Interviewer: The target's site includes the serine of an Asp-Ser-Leu motif, where acyl carrier proteins typically carry their phosphopantetheine arm. This one comes from Comamonadaceae, and the binder is a nanobody.

The target sequence is: MSHPQLPTIQRIISESLLIPADRIALENPIAGLHNIDSLSFEMIIVAMEAESGKSIEPENLMPLKTVGDLADLLNKLKQTS

The starting nanobody is: QVQLQESGGGSVQAGGSLRLSCVASGSISSIIVMDWYRQAPGKQRELVAGIFSSGSTKYGDFVKGRFTISRDNAKNTVYLQMDSLKPEDTAVYYCAALAYRGGRIIGPYWGHGTQVTVSS

Numbering runs sequentially along each chain, without an antibody scheme. How do the two meet?

Designer: Every structure and binding outcome here comes from computation, not measurement. That serine, Ser38, hydrogen-bonds to the binder's Asp35 in CDR1, while the neighbouring target Asp37 bonds to framework Tyr37. CDR2 reaches from the target's Ile30 and Phe41 to its Met62–Lys65 loop. CDR3 lies against the helix bearing Glu42, Ile45 and Glu49.

Interviewer: The first round pairs S54D with T57I in CDR2. Does the variant bind more or less avidly than the starting design?

Designer: Less avidly, by prediction. The binder's Ser54 hydrogen-bonds to the backbone of target Leu64 and rests against Lys65, while its Thr57 only grazes target Ala31. Aspartate might seem a good partner for lysine, but the variant has no reliable pose, and the two effects cannot be separated.

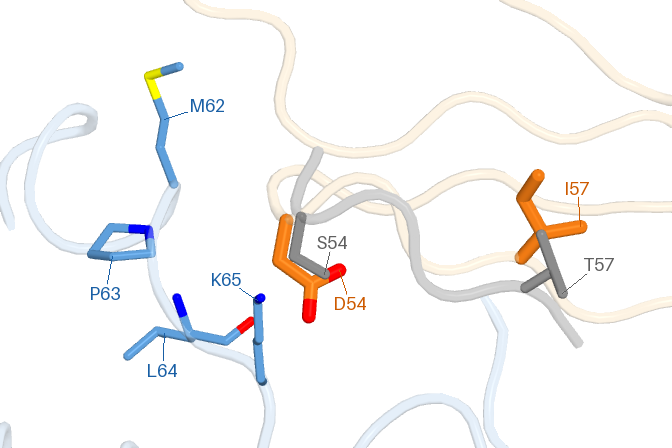
S54D and T57I near target Met62, Pro63, Leu64 and Lys65, with old side chains gray, new ones orange and target residues blue. Throughout, dashed lines are the polar contacts of just the one model drawn; the text follows the consensus of the predictions, so the two can differ.

Interviewer: How should I105V with I106N, in CDR3, rank against the running best?

Designer: Above it in predicted binding, so both carry forward. The binder's Val105 keeps isoleucine's contacts with target Glu42 and Ile45, and position 106 makes no lasting contact either way. Elsewhere, binder Leu98 gains target Phe41 and binder Tyr100 gains target Glu57. The loop may settle better, though neither substitution can take the credit alone.

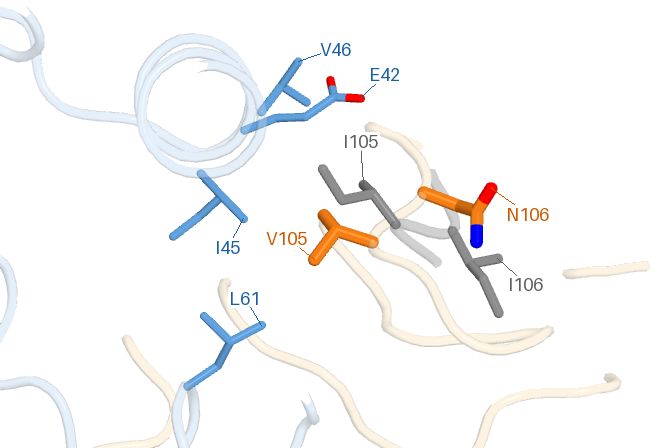
I105V and I106N with target Glu42, Ile45, Val46 and Leu61.

Interviewer: Could Y100F, also in CDR3, weaken the interaction?

Designer: Yes, the prediction is much weaker. In the running best, Tyr100 hydrogen-bonds to the backbone of target Ile56 and lies against Glu57, Pro58 and Leu61. With phenylalanine, no dependable pose emerges. Only the hydroxyl is removed, which suggests that it anchors the ring.

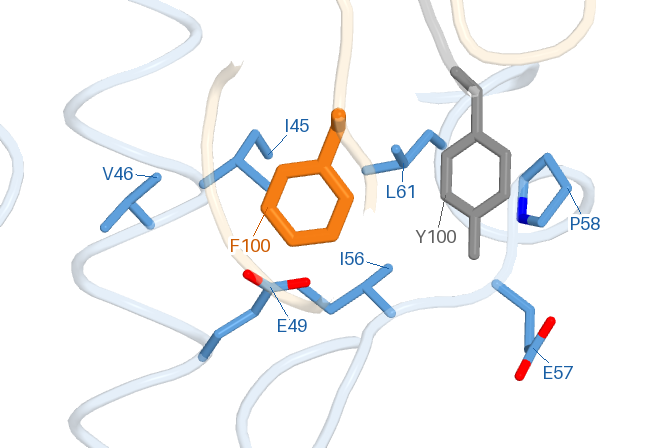
Y100F laid onto the earlier pose, with target Ile45, Glu49, Ile56, Pro58 and Leu61.

Interviewer: Does F52Y, which adds a hydroxyl in CDR2, impair binding?

Designer: Yes, severely in the model. The binder's Phe52 nestles among target Ile30, Ala31, Ile36 and Phe41, all nonpolar. The tyrosine variant cannot be placed with confidence. A hydroxyl there would plausibly crowd the patch, or give up water without finding a partner.

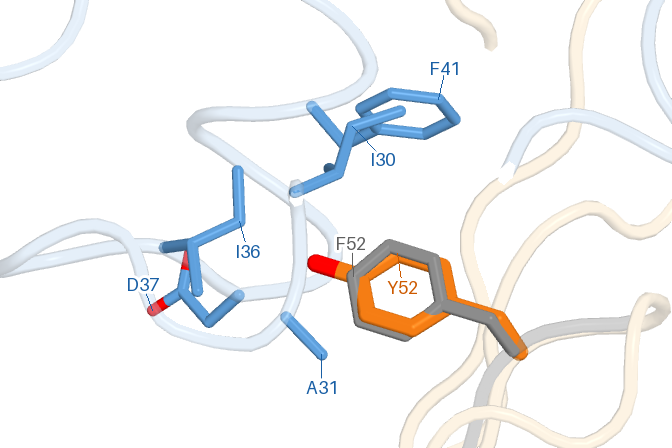
F52Y laid onto the earlier pose, with target Ile30, Ala31, Ile36 and Phe41.

Interviewer: What happens with D35E in CDR1 together with S53N in CDR2?

Designer: Binding probably deteriorates sharply. The binder's Asp35 bonds to both the side chain and backbone of target Ser38, and its Ser53 bonds to the backbone of target Met62. Both replacements are longer and could overshoot those partners. The variant's pose is uncertain, and either substitution could be responsible.

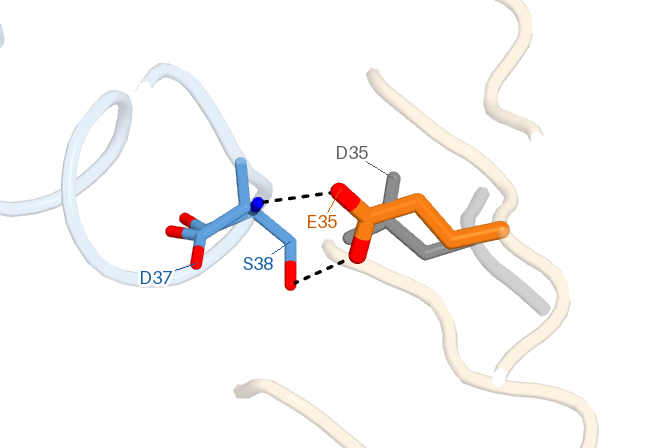
D35E beside target Asp37 and Ser38.

Interviewer: With V33L in CDR1, does the nanobody hold on as well as before?

Designer: Even better, the model predicts, and this becomes the running best. Valine touches target Ser38 and Phe41, whereas leucine touches Asp37 and Ser38. Its extra reach may suit the start of that helix. However, binder Phe52 loses target Ile36 and binder Lys58 loses a hydrogen bond to the target's backbone, so the contacts only partly explain the gain.

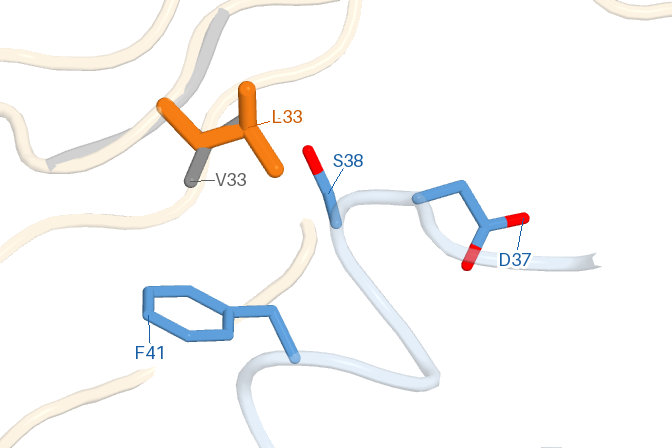
V33L with target Asp37, Ser38 and Phe41.

Interviewer: On that background, does Y100F bind more or less avidly than the running best?

Designer: Far less avidly, as computed. The binder adopts a different pose, with Phe100 against target Ile36, Asp37, Ser38 and Phe41, away from tyrosine's place by Ile56 and Pro58. That again suggests the hydrogen bond helps fix the binder's orientation.

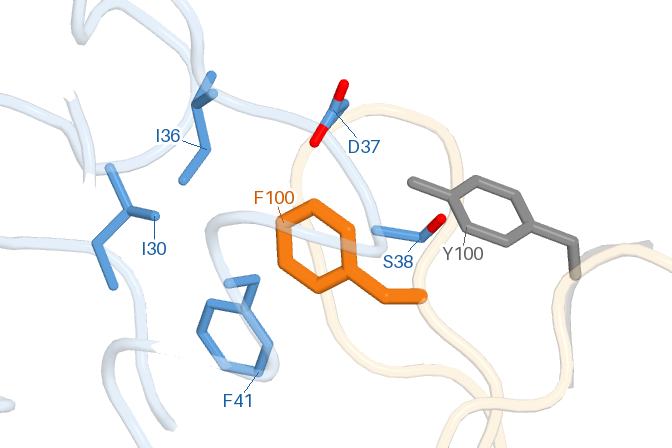
Y100F with the earlier binder laid onto the new pose, showing target Ile30, Ile36, Asp37, Ser38 and Phe41.

Interviewer: Where should the binder's L33W rank?

Designer: Far below the running best in predicted binding. Tryptophan keeps leucine's contacts with target Asp37 and Ser38 and adds Ile30, Ile36 and Phe41. Binder Lys58 regains its backbone bond, but binder Phe52 trades target Ala31 for Leu64. I infer that the bulky ring intrudes on the patch Phe52 occupies, so extra contacts need not mean a better fit.

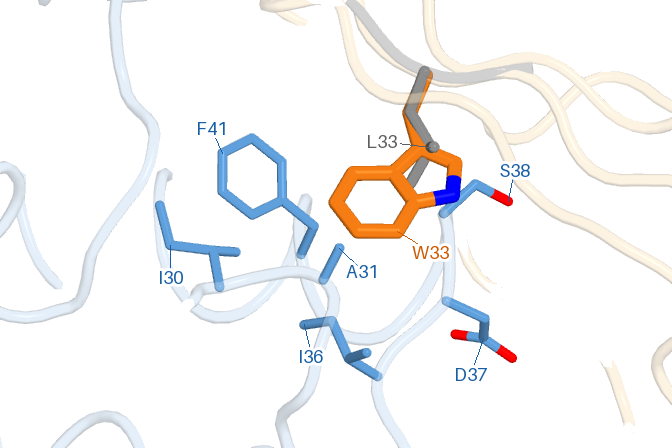
L33W with target Ile30, Ala31, Ile36, Asp37, Ser38 and Phe41.

Interviewer: Could F52Y combined with Y100L weaken the interaction?

Designer: Yes, it likely weakens it greatly, and no trustworthy pose appears. The pair puts a hydroxyl by the target's nonpolar Ile30, Ala31 and Phe41 and removes the side chain that bonds to Ile56. F52Y has already fared badly alone, so leucine's share is unknown.

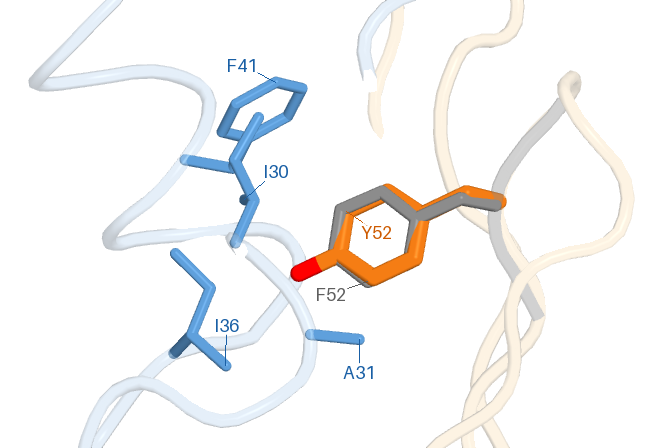
F52Y laid onto the earlier pose, with target Ile30, Ala31, Ile36 and Phe41.

Interviewer: Does S54N impair binding?

Designer: Yes, predicted binding falls steeply. Here the binder's Ser54 makes a backbone-to-backbone hydrogen bond with target Met62, bonds to the Leu64 backbone, and touches Pro63 and Lys65. Asparagine keeps Leu64 and Lys65 but loses Met62 and Pro63. A larger side chain may stop the two loops from lying close together.

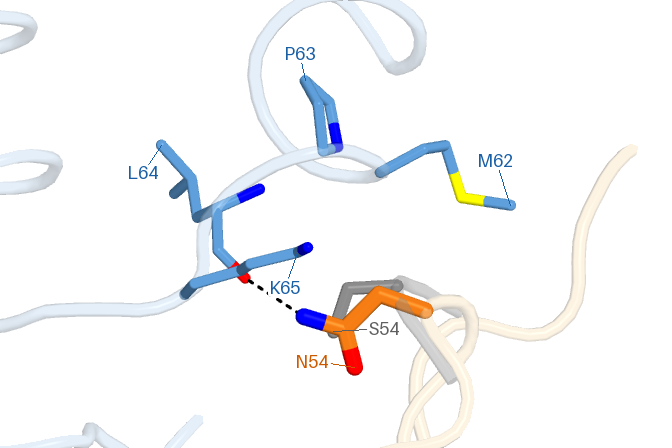
S54N beside target Met62, Pro63, Leu64 and Lys65.

Interviewer: What happens when CDR3 carries G107A?

Designer: Binding probably improves greatly, and the substitution joins the running best. Glycine and alanine both merely brush target Glu42, so direct contact does not explain it. Elsewhere, binder Ser30 reaches target Pro58, Phe52 recovers target Ile36, and Leu98 meets target Ser38. Alanine restricts backbone freedom and may steady CDR3 in a useful shape.

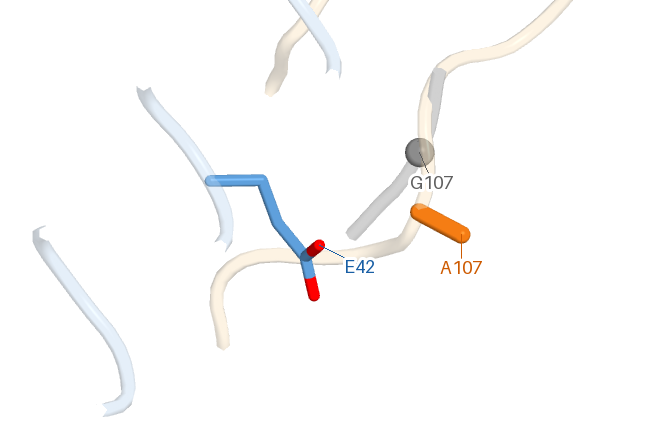
G107A near target Glu42.

Interviewer: With Y100K and P108Q, both in CDR3, does it hold on as well?

Designer: No, it is expected to hold on far less well. Binder Lys100 still touches target Pro58 but lacks the bond to Ile56. Binder Gln108 keeps proline's contact with target Leu39 and turns its Ser38 contact into a hydrogen bond. The binder's Phe52, Ser54 and Val105 also lose target Ile36, Pro63 and Ile45, respectively. Losing either the anchor or proline's rigidity could loosen the fit.

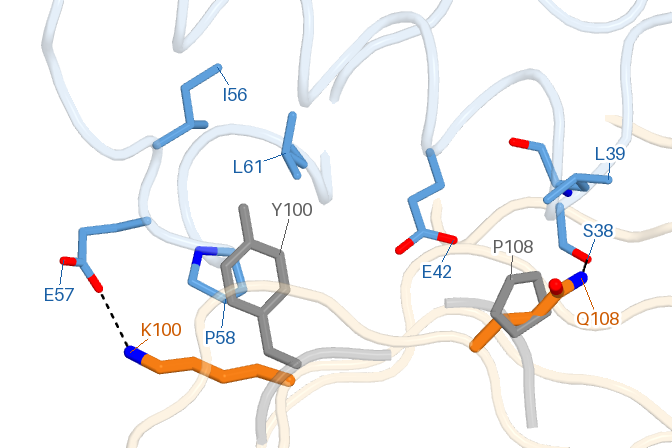
Y100K and P108Q with target Ser38, Leu39, Ile56 and Pro58.

Interviewer: Does L98F with Y100K bind more or less avidly than the running best?

Designer: Far less avidly, by prediction, with no convincing pose. The binder's Leu98 fits against target Ser38, Phe41 and Glu42, where a ring could be too bulky. But lysine also replaces the tyrosine that bonds to target Ile56, so the loss cannot be pinned on phenylalanine.

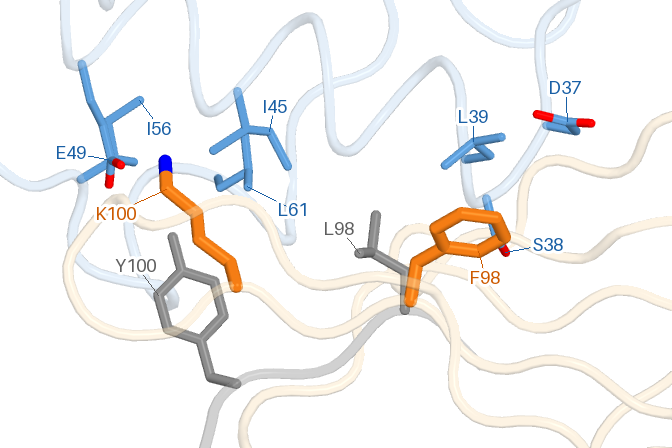
L98F and Y100K laid onto the earlier pose, with target Ser38, Leu39, Ile45, Glu49 and Ile56.

Interviewer: How should Y100W rank?

Designer: Below the running best in modelled binding, though by less than the other variants at this position. Tryptophan keeps the bond to target Ile56 and the Pro58 contact, adding Ile45, Val46, Glu49 and Leu61. Yet the binder's Phe52, Ser54 and Val105 again lose target Ile36, Pro63 and Ile45. An aromatic hydrogen-bond donor seems to suit this spot, but the larger ring may unseat the rest.

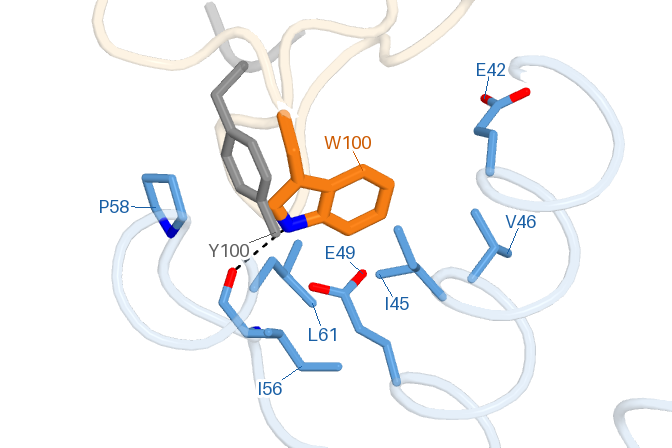
Y100W with target Ile45, Val46, Glu49, Ile56, Pro58 and Leu61.

Interviewer: Could I31Y, in CDR1, weaken the interaction?

Designer: Yes, it likely does. Either side chain only skims target Met62, but binder Ser30 loses target Pro58, and Phe52 and Ser54 lose target Ile36 and Pro63. The effect looks indirect, perhaps through the shape of CDR1.

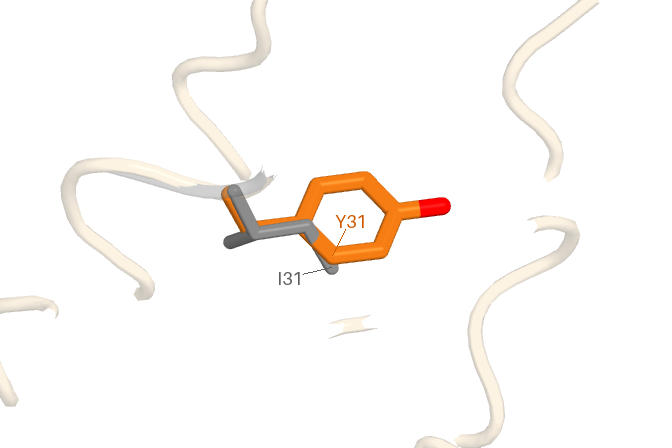
I31Y, with no target residue close enough to be drawn.

Interviewer: Does S54L impair binding?

Designer: Yes, the predicted loss is large. Leucine touches target Pro63 and Lys65, as serine does, but the backbone bond to Met62 disappears. Binder Ile32 also loses target Leu61, and Phe52 loses target Ile36. Since aspartate, asparagine and leucine all appear in poorer variants, small size probably matters here.

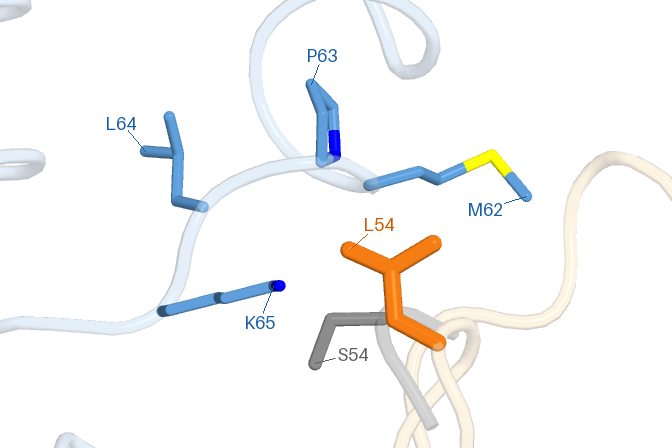
S54L beside target Met62, Pro63, Leu64 and Lys65.

Interviewer: Which design comes out best overall?

Designer: The one carrying V33L, I105V, I106N and G107A. It has a confidently modelled interface and is predicted to bind far better than the start.

Its sequence is: QVQLQESGGGSVQAGGSLRLSCVASGSISSIILMDWYRQAPGKQRELVAGIFSSGSTKYGDFVKGRFTISRDNAKNTVYLQMDSLKPEDTAVYYCAALAYRGGRVNAPYWGHGTQVTVSS

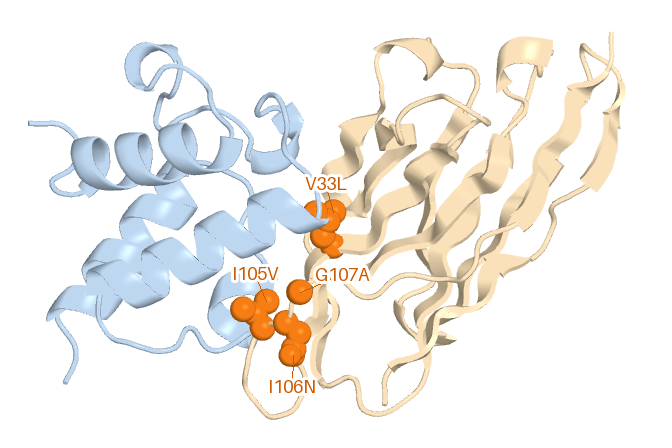
The whole final complex, with the target pale blue, the binder pale orange and side chains that differ from the start as orange spheres.

Interviewer: So what does this target want from a binder?

Designer: The predictions favor a nonpolar centre held in place by hydrogen bonds. The binder's Phe52 covers target Ile30, Ala31, Ile36 and Phe41, with Ile32, Leu33 and Leu98 also gathered around Phe41. Binder Asp35 and Tyr37 bond to target Ser38 and Asp37. Small serines at 53 and 54 meet the target's Met62 backbone, and Tyr100 donates a bond to its Ile56 backbone. In CDR3, the predictions favor alanine over glycine at 107, in a loop where Val105 and Pro108 rest on target Ile45 and Leu39.

They argue against a hydroxyl at binder position 52, larger residues at 54, tryptophan at 33, tyrosine at 31, and replacing Tyr100, especially with a residue that loses its hydrogen bond. Modest substitutions that preserve the fit fare better here than bulky ones that add contacts.